# Side-chain replacements in a minibinder against a WXG100 protein

A helical phenylalanine, met by both helices of the starting binder, is the most distinctive residue of this site on the WXG100 family type VII secretion target from Sporolactobacillus shoreae. It belongs to a long hydrophobic surface interspersed with charged side chains.

Target sequence: MRAMTKGGGGEISLNPGELERFAVRAQAISEIFQNKIEPEIGKLARLGYYADGEAADTFTKYRQALEKMRDVGDFYARAAQLLMFVAESMASQDEALAQAYDEGAVQ

Starting 79-residue minibinder: MSRRYKKRRAILYDFKEQVRENKSIIKDFVKELADDDDDDDDDSEEITEVKDSILEYLKEALKDMDDMDKLVKKILKKM

Predicted starting complex, target first:
Amino acid sequence: MRAMTKGGGGEISLNPGELERFAVRAQAISEIFQNKIEPEIGKLARLGYYADGEAADTFTKYRQALEKMRDVGDFYARAAQLLMFVAESMASQDEALAQAYDEGAVQ
Amino acid sequence: MSRRYKKRRAILYDFKEQVRENKSIIKDFVKELADDDDDDDDDSEEITEVKDSILEYLKEALKDMDDMDKLVKKILKKM
């Protein structure tokens, strides 16, 4: 039983390796937001705190921006996980797809 | 064509649409930072540096998102 499901799926010109690199890129984007953009916006909000009557409006503006940037970063973190899951699913699905085709299409 | 392939294409189209929406959010914030300069008081040099850093990181993120758009298009074209 070394009957391996070799290369049959790789011929559809879409491969799990491309999706994995895509997932790595999505993770890198999420880390730019989480580790660089979000902390800098937080720093900006703190620095604006020393502004006199503008402090409340400044905090509100930057707090809203921070929440939006966090949402963007969160999207890319989830996208990285989804794309990795899809890539792994494709690697195993070449075998499952062939079996489903034999069972579902040929009745 | 199986339903799994149709769902995967739908997921990738939805992903592409969300990337477009996120790019719009980022571009709006970039414009807000550029328009919301420091004219109420003299912003400290530190505030200006932080705003410049945020703008630079956002531009890097937009460039990476453009690369992701190209990759998604390549994947969808091959499907």
């Amino acid at each position: 039983m070394r009957a391996m499901t070799k290369g049959g799926g790789g011929e559809i010109s879409l491969n799990p390796g491309e999706l994995e690199r895509f997932a790595v890129r999505a993770q890198a984007i999420s880390e730019i937001f989480q580790n660089k953009i979000e902390p800098e916006i937080g720093k900006l909000a703190r620095l604006g705190y020393y502004a006199d009557g503008e402090a409340a409006d400044t905090f509100t503006k930057y707090r809203q921006a921070l929440e939006k940037m966090r949402d963007v970063g969160d999207f890319y973190a989830r996208a990285a996980q989804l794309l990795m899951f899809v890539a792994e699913s494709m690697a195993s699905q070449d075998e499952a797809l062939a079996q489903a085709y034999d069972e579902g299409a040929v009745q | 064509m199986s339903r799994r392939y149709k769902k995967r294409r739908a997921i990738l189209y939805d992903f592409k649409e969300q990337v477009r929406e996120n790019k719009s959010i980022i571009k709006d914030f970039v414009k807000e930072l550029a328009d919301d300069d420091d004219d109420d008081d003299d912003d400290s040099e530190e505030i200006t540096e932080v705003k410049d850093s945020i703008l630079e990181y956002l531009k890097e993120a937009l460039k990476d998102m453009d690369d992701m758009d190209k990759l998604v298009k390549k994947i969808l074209k091959k499907m």

All structures and effects on binding are a prediction model's estimates, not measured results. Each mutant is made from, and compared with, the best design so far, called the incumbent. Residues belong to the binder unless marked as the target's.

## p.Asp36Lys and p.Ala61Asn

After p.Asp36Lys and p.Ala61Asn, the binder is predicted to bind about as before. In helix 1, Lys36 gives up the aspartate's salt bridge to target Lys61 and hydrogen bond to target Tyr62. In helix 2, Asn61 rests on target Phe33 as alanine does. The lost polar contacts appear dispensable, and the starting design remains the incumbent.

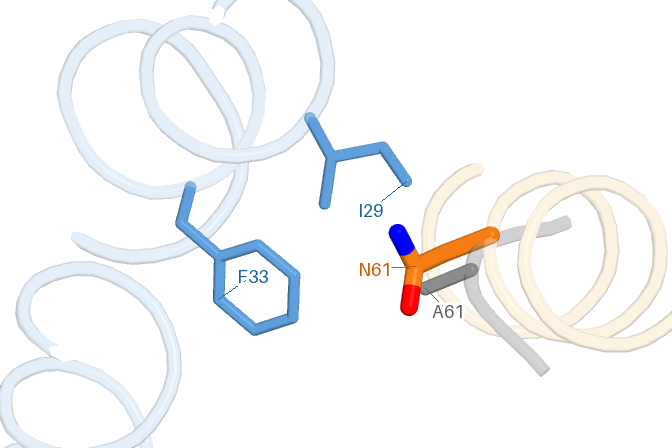
The p.Ala61Asn site, with the old side chain gray, the new one orange, and target Ile29 and Phe33 blue. These views use one predicted model apiece and draw its polar contacts as dashes; only those that persist from model to model count as bonds in the text.

## p.Ile54Gln

In predicted binding, the p.Ile54Gln mutant is severely impaired. Ile54, in helix 2, lies against target Glu40, Ile41 and Leu44, whereas glutamine retains only the glutamate. A polar amide probably makes a poor partner for the aliphatic side chains here.

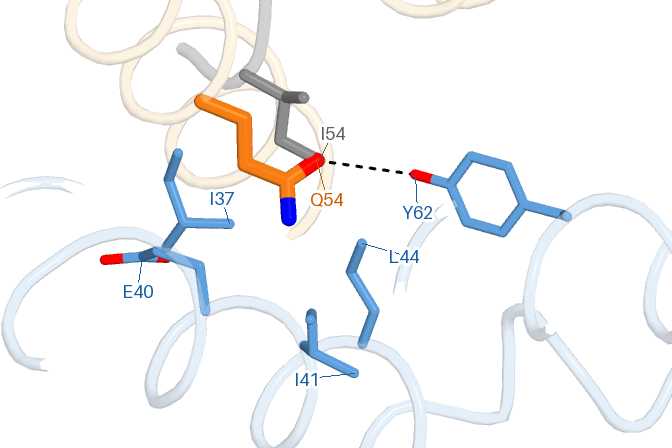
Replacement p.Ile54Gln among target Ile37, Glu40, Ile41, Leu44 and Tyr62.

## p.Phe15Met, p.Ile26Ala, p.Ile54Asn and p.Met68Arg

The computed effect of p.Phe15Met, p.Ile26Ala, p.Ile54Asn and p.Met68Arg on binding is a large reduction. The mutant cannot be placed reliably, so its contacts are unknown. In the incumbent, Phe15 and Met68 converge on target Phe22, Ile26 meets target Phe33, and Ile54 covers target Ile41. Shrinking or adding polarity to these side chains plausibly undermines both helices.

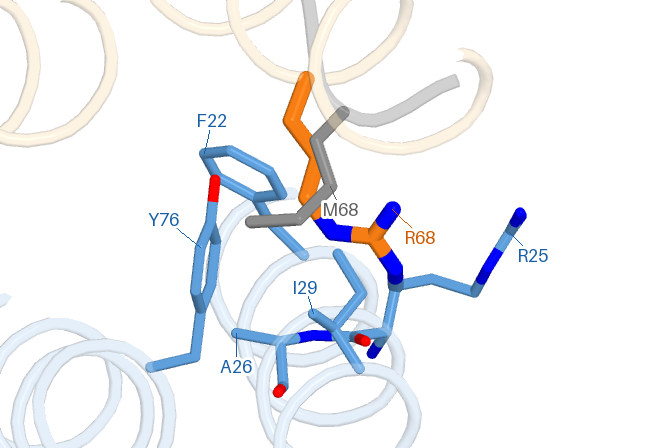
Replacement p.Met68Arg with target Phe22, Arg25, Ala26, Ile29 and Tyr76.

## p.Phe29Met

Versus the incumbent, p.Phe29Met is expected to bind worse. The Phe29 ring in helix 1 spans target Ile41, Ala65 and Met69, but methionine reaches only the alanine. Hydrophobicity alone seems insufficient, and the ring's shape probably matters.

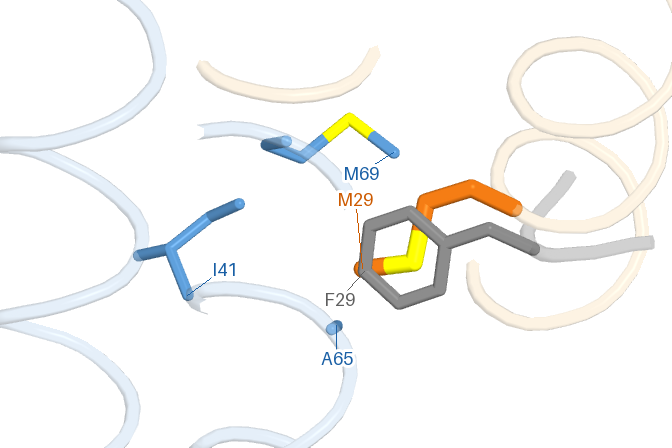
Replacement p.Phe29Met facing target Ile41, Ala65 and Met69.

## p.Ile75Val

In the modelled complex, p.Ile75Val is a roughly affinity-neutral change and is not retained. Near the end of helix 2, the shorter valine still touches target Leu14 but no longer reaches target Phe22, suggesting that this particular contact contributes little.

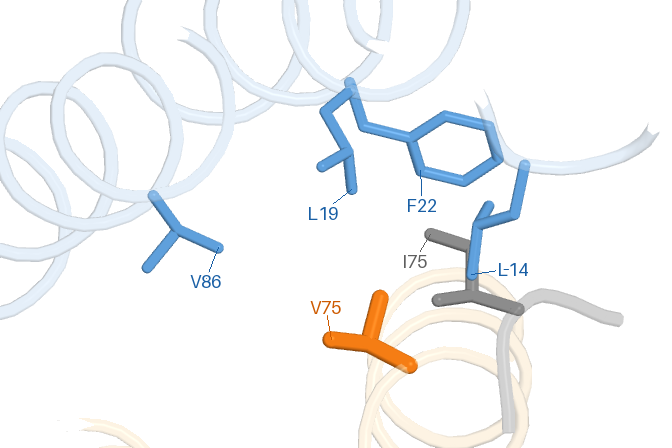
Replacement p.Ile75Val beside target Leu14, Leu19, Phe22 and Val86.

## p.Asp42Lys and p.Lys51Ile

For p.Asp42Lys with p.Lys51Ile, the predicted verdict is stabilizing for binding, and both are carried forward. Loop position 42 has no persistent target contact before or after. In helix 2, Lys51 lies on target Leu44, whereas Ile51 meets target Thr58 and Tyr62. Phe29 also shifts from target Ile41 to target Tyr62 and Leu66. This repacking may explain the gain, although reduced negative charge in the acidic loop could contribute.

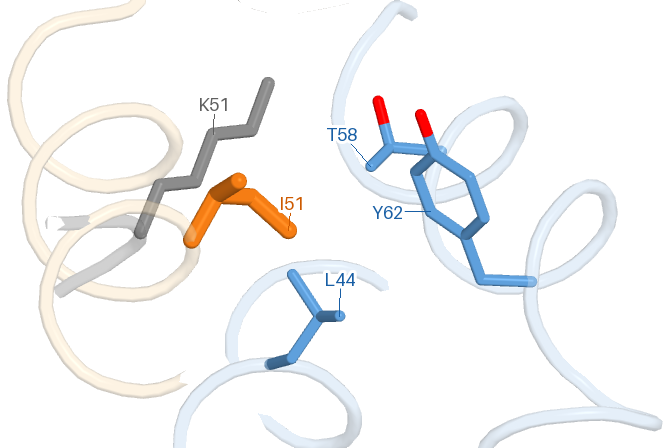
Replacement p.Lys51Ile with target Leu44, Thr58 and Tyr62.

## p.Glu32Ile, p.Leu33Val, p.Ser53Arg and p.Asp67Ser

After p.Glu32Ile, p.Leu33Val, p.Ser53Arg and p.Asp67Ser, the binder is predicted to bind more loosely. Positions 32 and 33 in helix 1 stay against target Tyr62. In helix 2, Arg53 gains a salt bridge to target Glu40 but approaches the positive target Lys43, while Ser67 forfeits a salt bridge to target Arg25. The electrostatic costs may outweigh the new pairing, though no replacement is isolated.

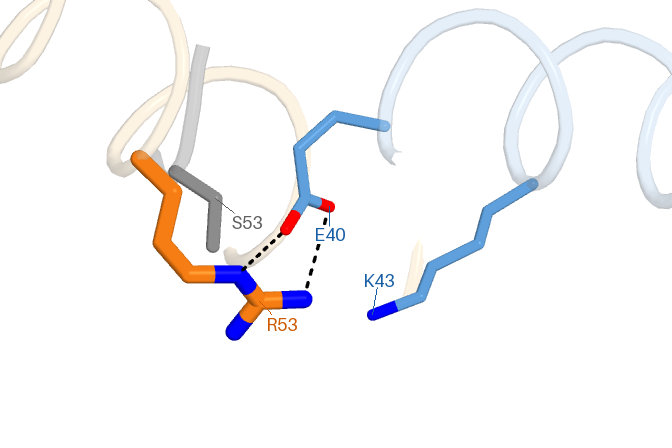
Replacement p.Ser53Arg beside target Glu40 and Lys43.

## p.Val19Ile

In computed binding, the p.Val19Ile mutant is improved, and it becomes the incumbent. Val19 in helix 1 touches target Phe75 and Tyr76, while isoleucine touches target Phe22 and Tyr76. Nearby, Asn22 gains a hydrogen bond to that tyrosine. The extra carbon probably fills this aromatic region more snugly.

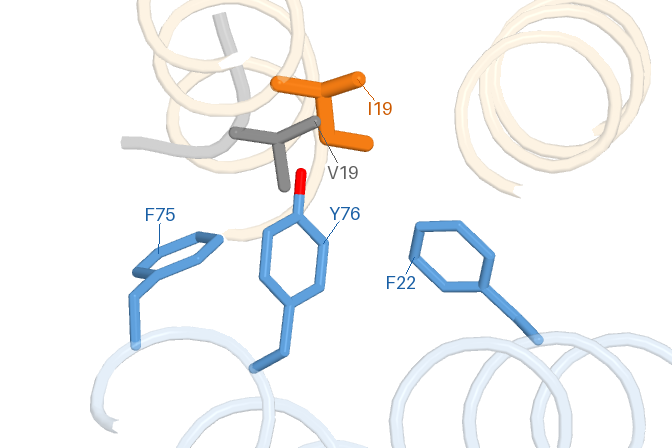
Replacement p.Val19Ile among target Phe22, Phe75 and Tyr76.

## p.Asp39Glu and p.Ile54Val

The expected effect of p.Asp39Glu and p.Ile54Val on binding, judged against the incumbent, is a reduction. Neither acid at position 39 in helix 1 engages the target consistently. Val54 keeps target Glu40 and adds target Ile41, but Phe29 loses target Leu66 and Glu32 loses target Tyr62. The smaller side chain may let the helices settle less favorably.

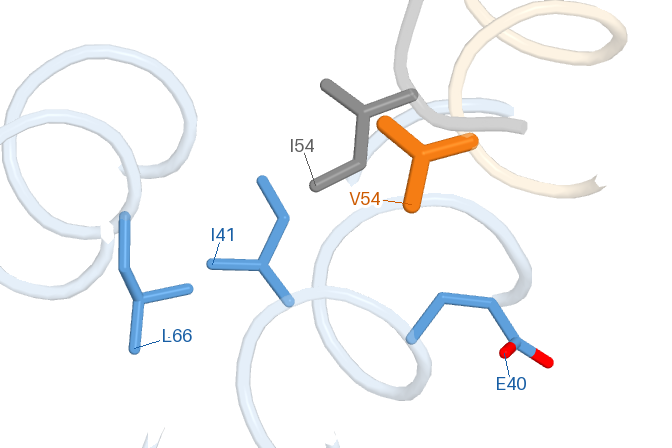
Replacement p.Ile54Val with target Glu40, Ile41 and Leu66.

## p.Glu32Ser

Versus the incumbent, p.Glu32Ser is predicted to bind about equally well and is not adopted. Glu32 leans on target Tyr62, which serine only grazes. Other binder residues, including Phe29, cover that ring and may make the glutamate redundant.

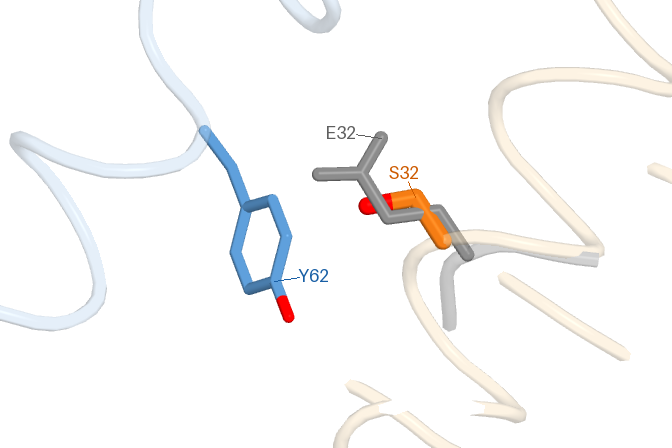
Replacement p.Glu32Ser next to target Tyr62.

## p.Leu58Met and p.Glu60Lys

In the modelled complex, p.Leu58Met with p.Glu60Lys is an affinity-reducing change. In helix 2, Met58 preserves leucine's contacts with target Phe33, Ile37 and Met69. Lys60, however, loses the glutamate's packing against target Ile32 and its salt bridge to target Lys36. Charge reversal is the likelier cause, although the replacements are not tested separately.

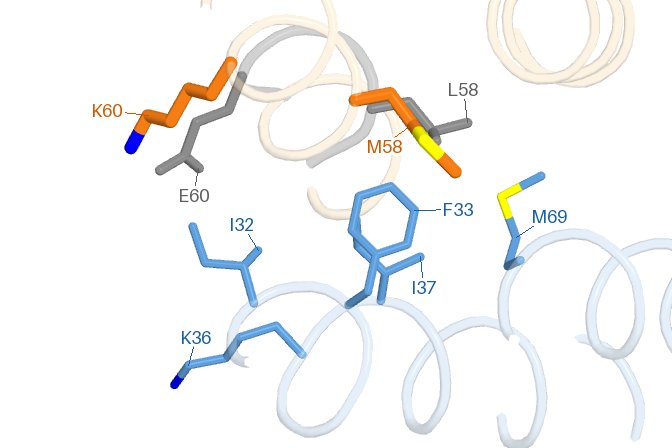
Replacements p.Leu58Met and p.Glu60Lys with target Ile32, Phe33, Lys36, Ile37 and Met69.

## p.Phe29Tyr, p.Asp36Asn, p.Glu46Gly and p.Leu71Gly

For p.Phe29Tyr, p.Asp36Asn, p.Glu46Gly and p.Leu71Gly, the computed verdict is destabilizing for binding. Tyr29 trades target Tyr62 and Leu66 for target Ile41, and neutral Asn36 loses the salt bridge to target Lys61. In helix 2, Gly46 hardly reaches target Leu47, and Gly71 largely releases target Arg21 and Phe22. Glycine also tends to destabilize helices, so several causes are plausible.

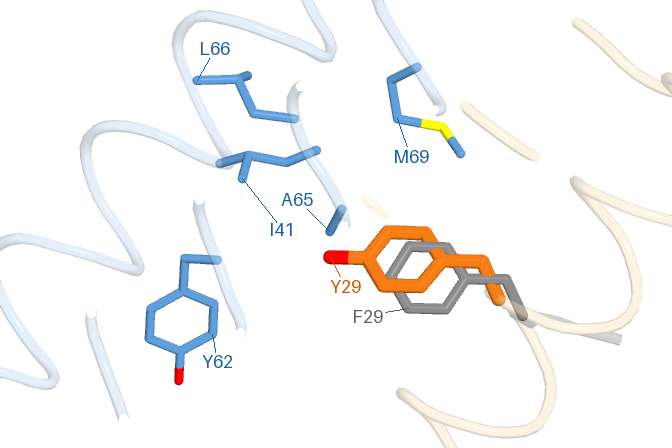
Replacement p.Phe29Tyr among target Ile41, Tyr62, Ala65, Leu66 and Met69.

## p.Ile47Glu

After p.Ile47Glu, the binder is expected to bind less tightly. Early in helix 2, Ile47 sits against target Glu54, Ala55 and Thr58. Glutamate leaves this patch and merely brushes target Leu44 and Leu47. Burying a carboxylate beside the target's own glutamate is probably unfavorable.

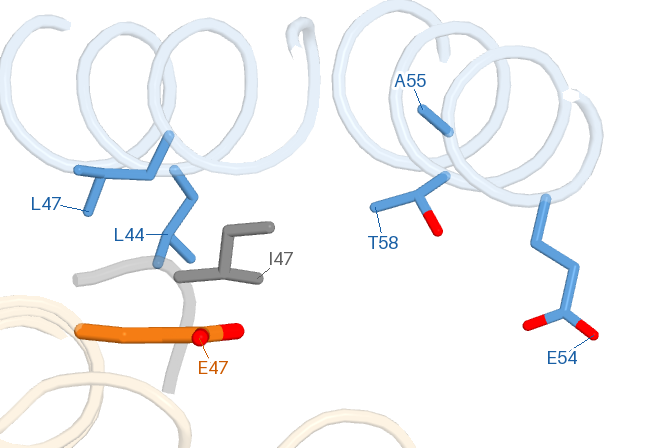
Replacement p.Ile47Glu with target Leu44, Leu47, Glu54, Ala55 and Thr58.

## p.Lys42Asn, p.Ile54His, p.Glu60Asn and p.Met79Arg

In predicted binding, the mutant combining p.Lys42Asn, p.Ile54His, p.Glu60Asn and p.Met79Arg is greatly impaired. No dependable arrangement of the complex emerges. In the incumbent, Lys42 skims target Glu54, Ile54 meets target Glu40, Glu60 pairs with target Lys36, and the terminal Met79 covers target Leu14. The outcome fits the sensitivity of position 54 but cannot be assigned to it.

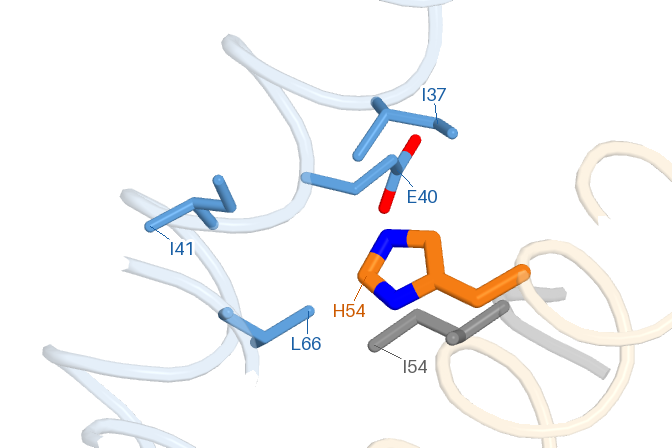
Replacement p.Ile54His with target Ile37, Glu40, Ile41 and Leu66.

## p.Phe15Val, p.Asn22Arg, p.Val50Ile and p.Ile54Gln

The modelled effect of p.Phe15Val, p.Asn22Arg, p.Val50Ile and p.Ile54Gln on binding is a steep reduction. Val15 largely vacates the ring's place among target Phe22, Phe75, Ala79 and Leu83. Arg22 exchanges the hydrogen bond to target Tyr76 for a salt bridge to target Asp71, close to the like-charged target Arg78. Ile50 adds target Leu44, and Gln54 adds target Ile37 and Ile41. These gains apparently cannot offset the missing ring and a polar group against hydrophobic surface.

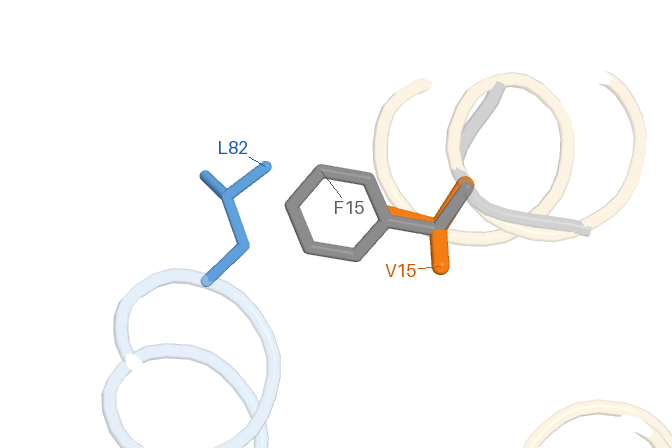
Replacement p.Phe15Val near target Leu82, with the old binder laid onto the new pose.

## p.Lys78Arg

Versus the incumbent, p.Lys78Arg is predicted to bind similarly, so lysine stays. At the end of helix 2, either residue forms a salt bridge with target Glu18. Arginine adds a hydrogen bond to the backbone of target Ser13 without evident benefit, perhaps because water competes for such groups.

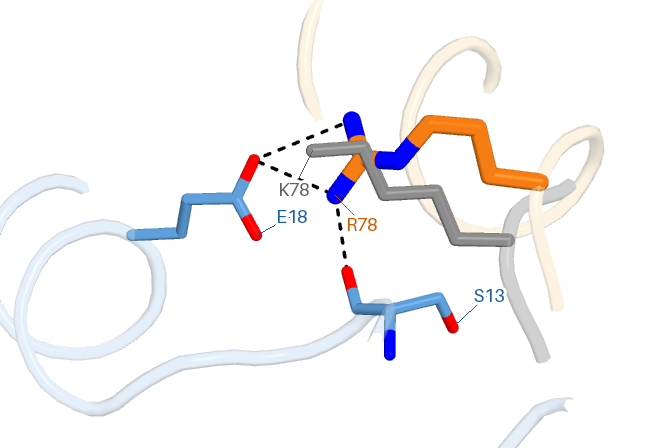
Replacement p.Lys78Arg beside target Ser13 and Glu18.

## p.Ile11Met, p.Leu71Ala, p.Val72Ile and p.Ile75Ala

In the modelled complex, p.Ile11Met, p.Leu71Ala, p.Val72Ile and p.Ile75Ala together enhance affinity, and all are kept. In helix 1, Ile11 scarcely reaches target Leu82, whereas Met11 lies against target Leu82 and Leu83. In helix 2, Ala71 largely withdraws from target Arg21 and Phe22, Ile72 stays on that ring, and position 75 moves onto it from target Glu18. Methionine's reach and alanine's helix preference may both help, but their contributions are unresolved.

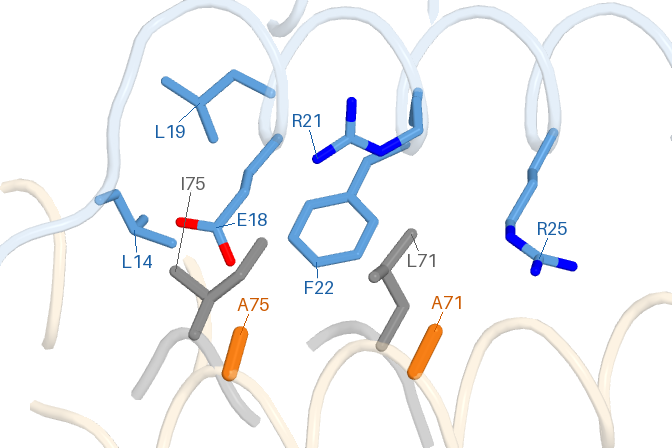
Replacements p.Ile75Ala and p.Leu71Ala with target Leu14, Glu18, Leu19, Arg21, Phe22 and Arg25.

## The resulting design

Best design overall: MSRRYKKRRAMLYDFKEQIRENKSIIKDFVKELADDDDDDDKDSEEITEVIDSILEYLKEALKDMDDMDKAIKKALKKM

It carries p.Ile11Met, p.Val19Ile, p.Asp42Lys, p.Lys51Ile, p.Leu71Ala, p.Val72Ile and p.Ile75Ala. It is predicted to bind far better than the start, and its interface is modelled with confidence.

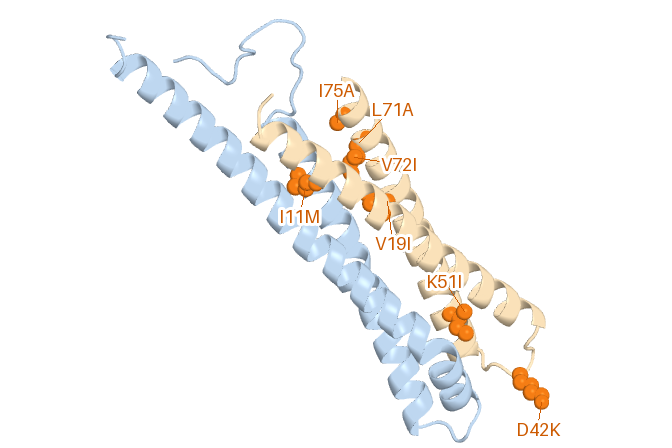
The whole final complex, with the target pale blue, the binder pale orange and side chains differing from the start as orange spheres.

## What the target wants from a binder

The predictions favor closely fitted hydrophobic side chains along both helices. Single replacements support isoleucine at 19 against target Tyr76, phenylalanine at 29 against target Ala65 and Met69, isoleucine at 47 against target Ala55 and Thr58, and isoleucine at 54 beside target Glu40.

Combined replacements suggest, less firmly, an aromatic ring at 15, methionine at 11, a nonpolar residue at 51, and Ile72 with alanines at 71 and 75 around target Phe22. Among polar groups, an acid at 60 for target Lys36 and Asn22 for target Tyr76 appear worth keeping. Positions 32, 36, 61, 75 and 78 tolerate some variation.

The predictions disfavor charge at 47, loss of the rings at 15 and 29, and probably positive residues beside the target's lysines or arginines. Above all, they argue against a polar side chain at 54, since every mutant carrying one is computed to bind far worse.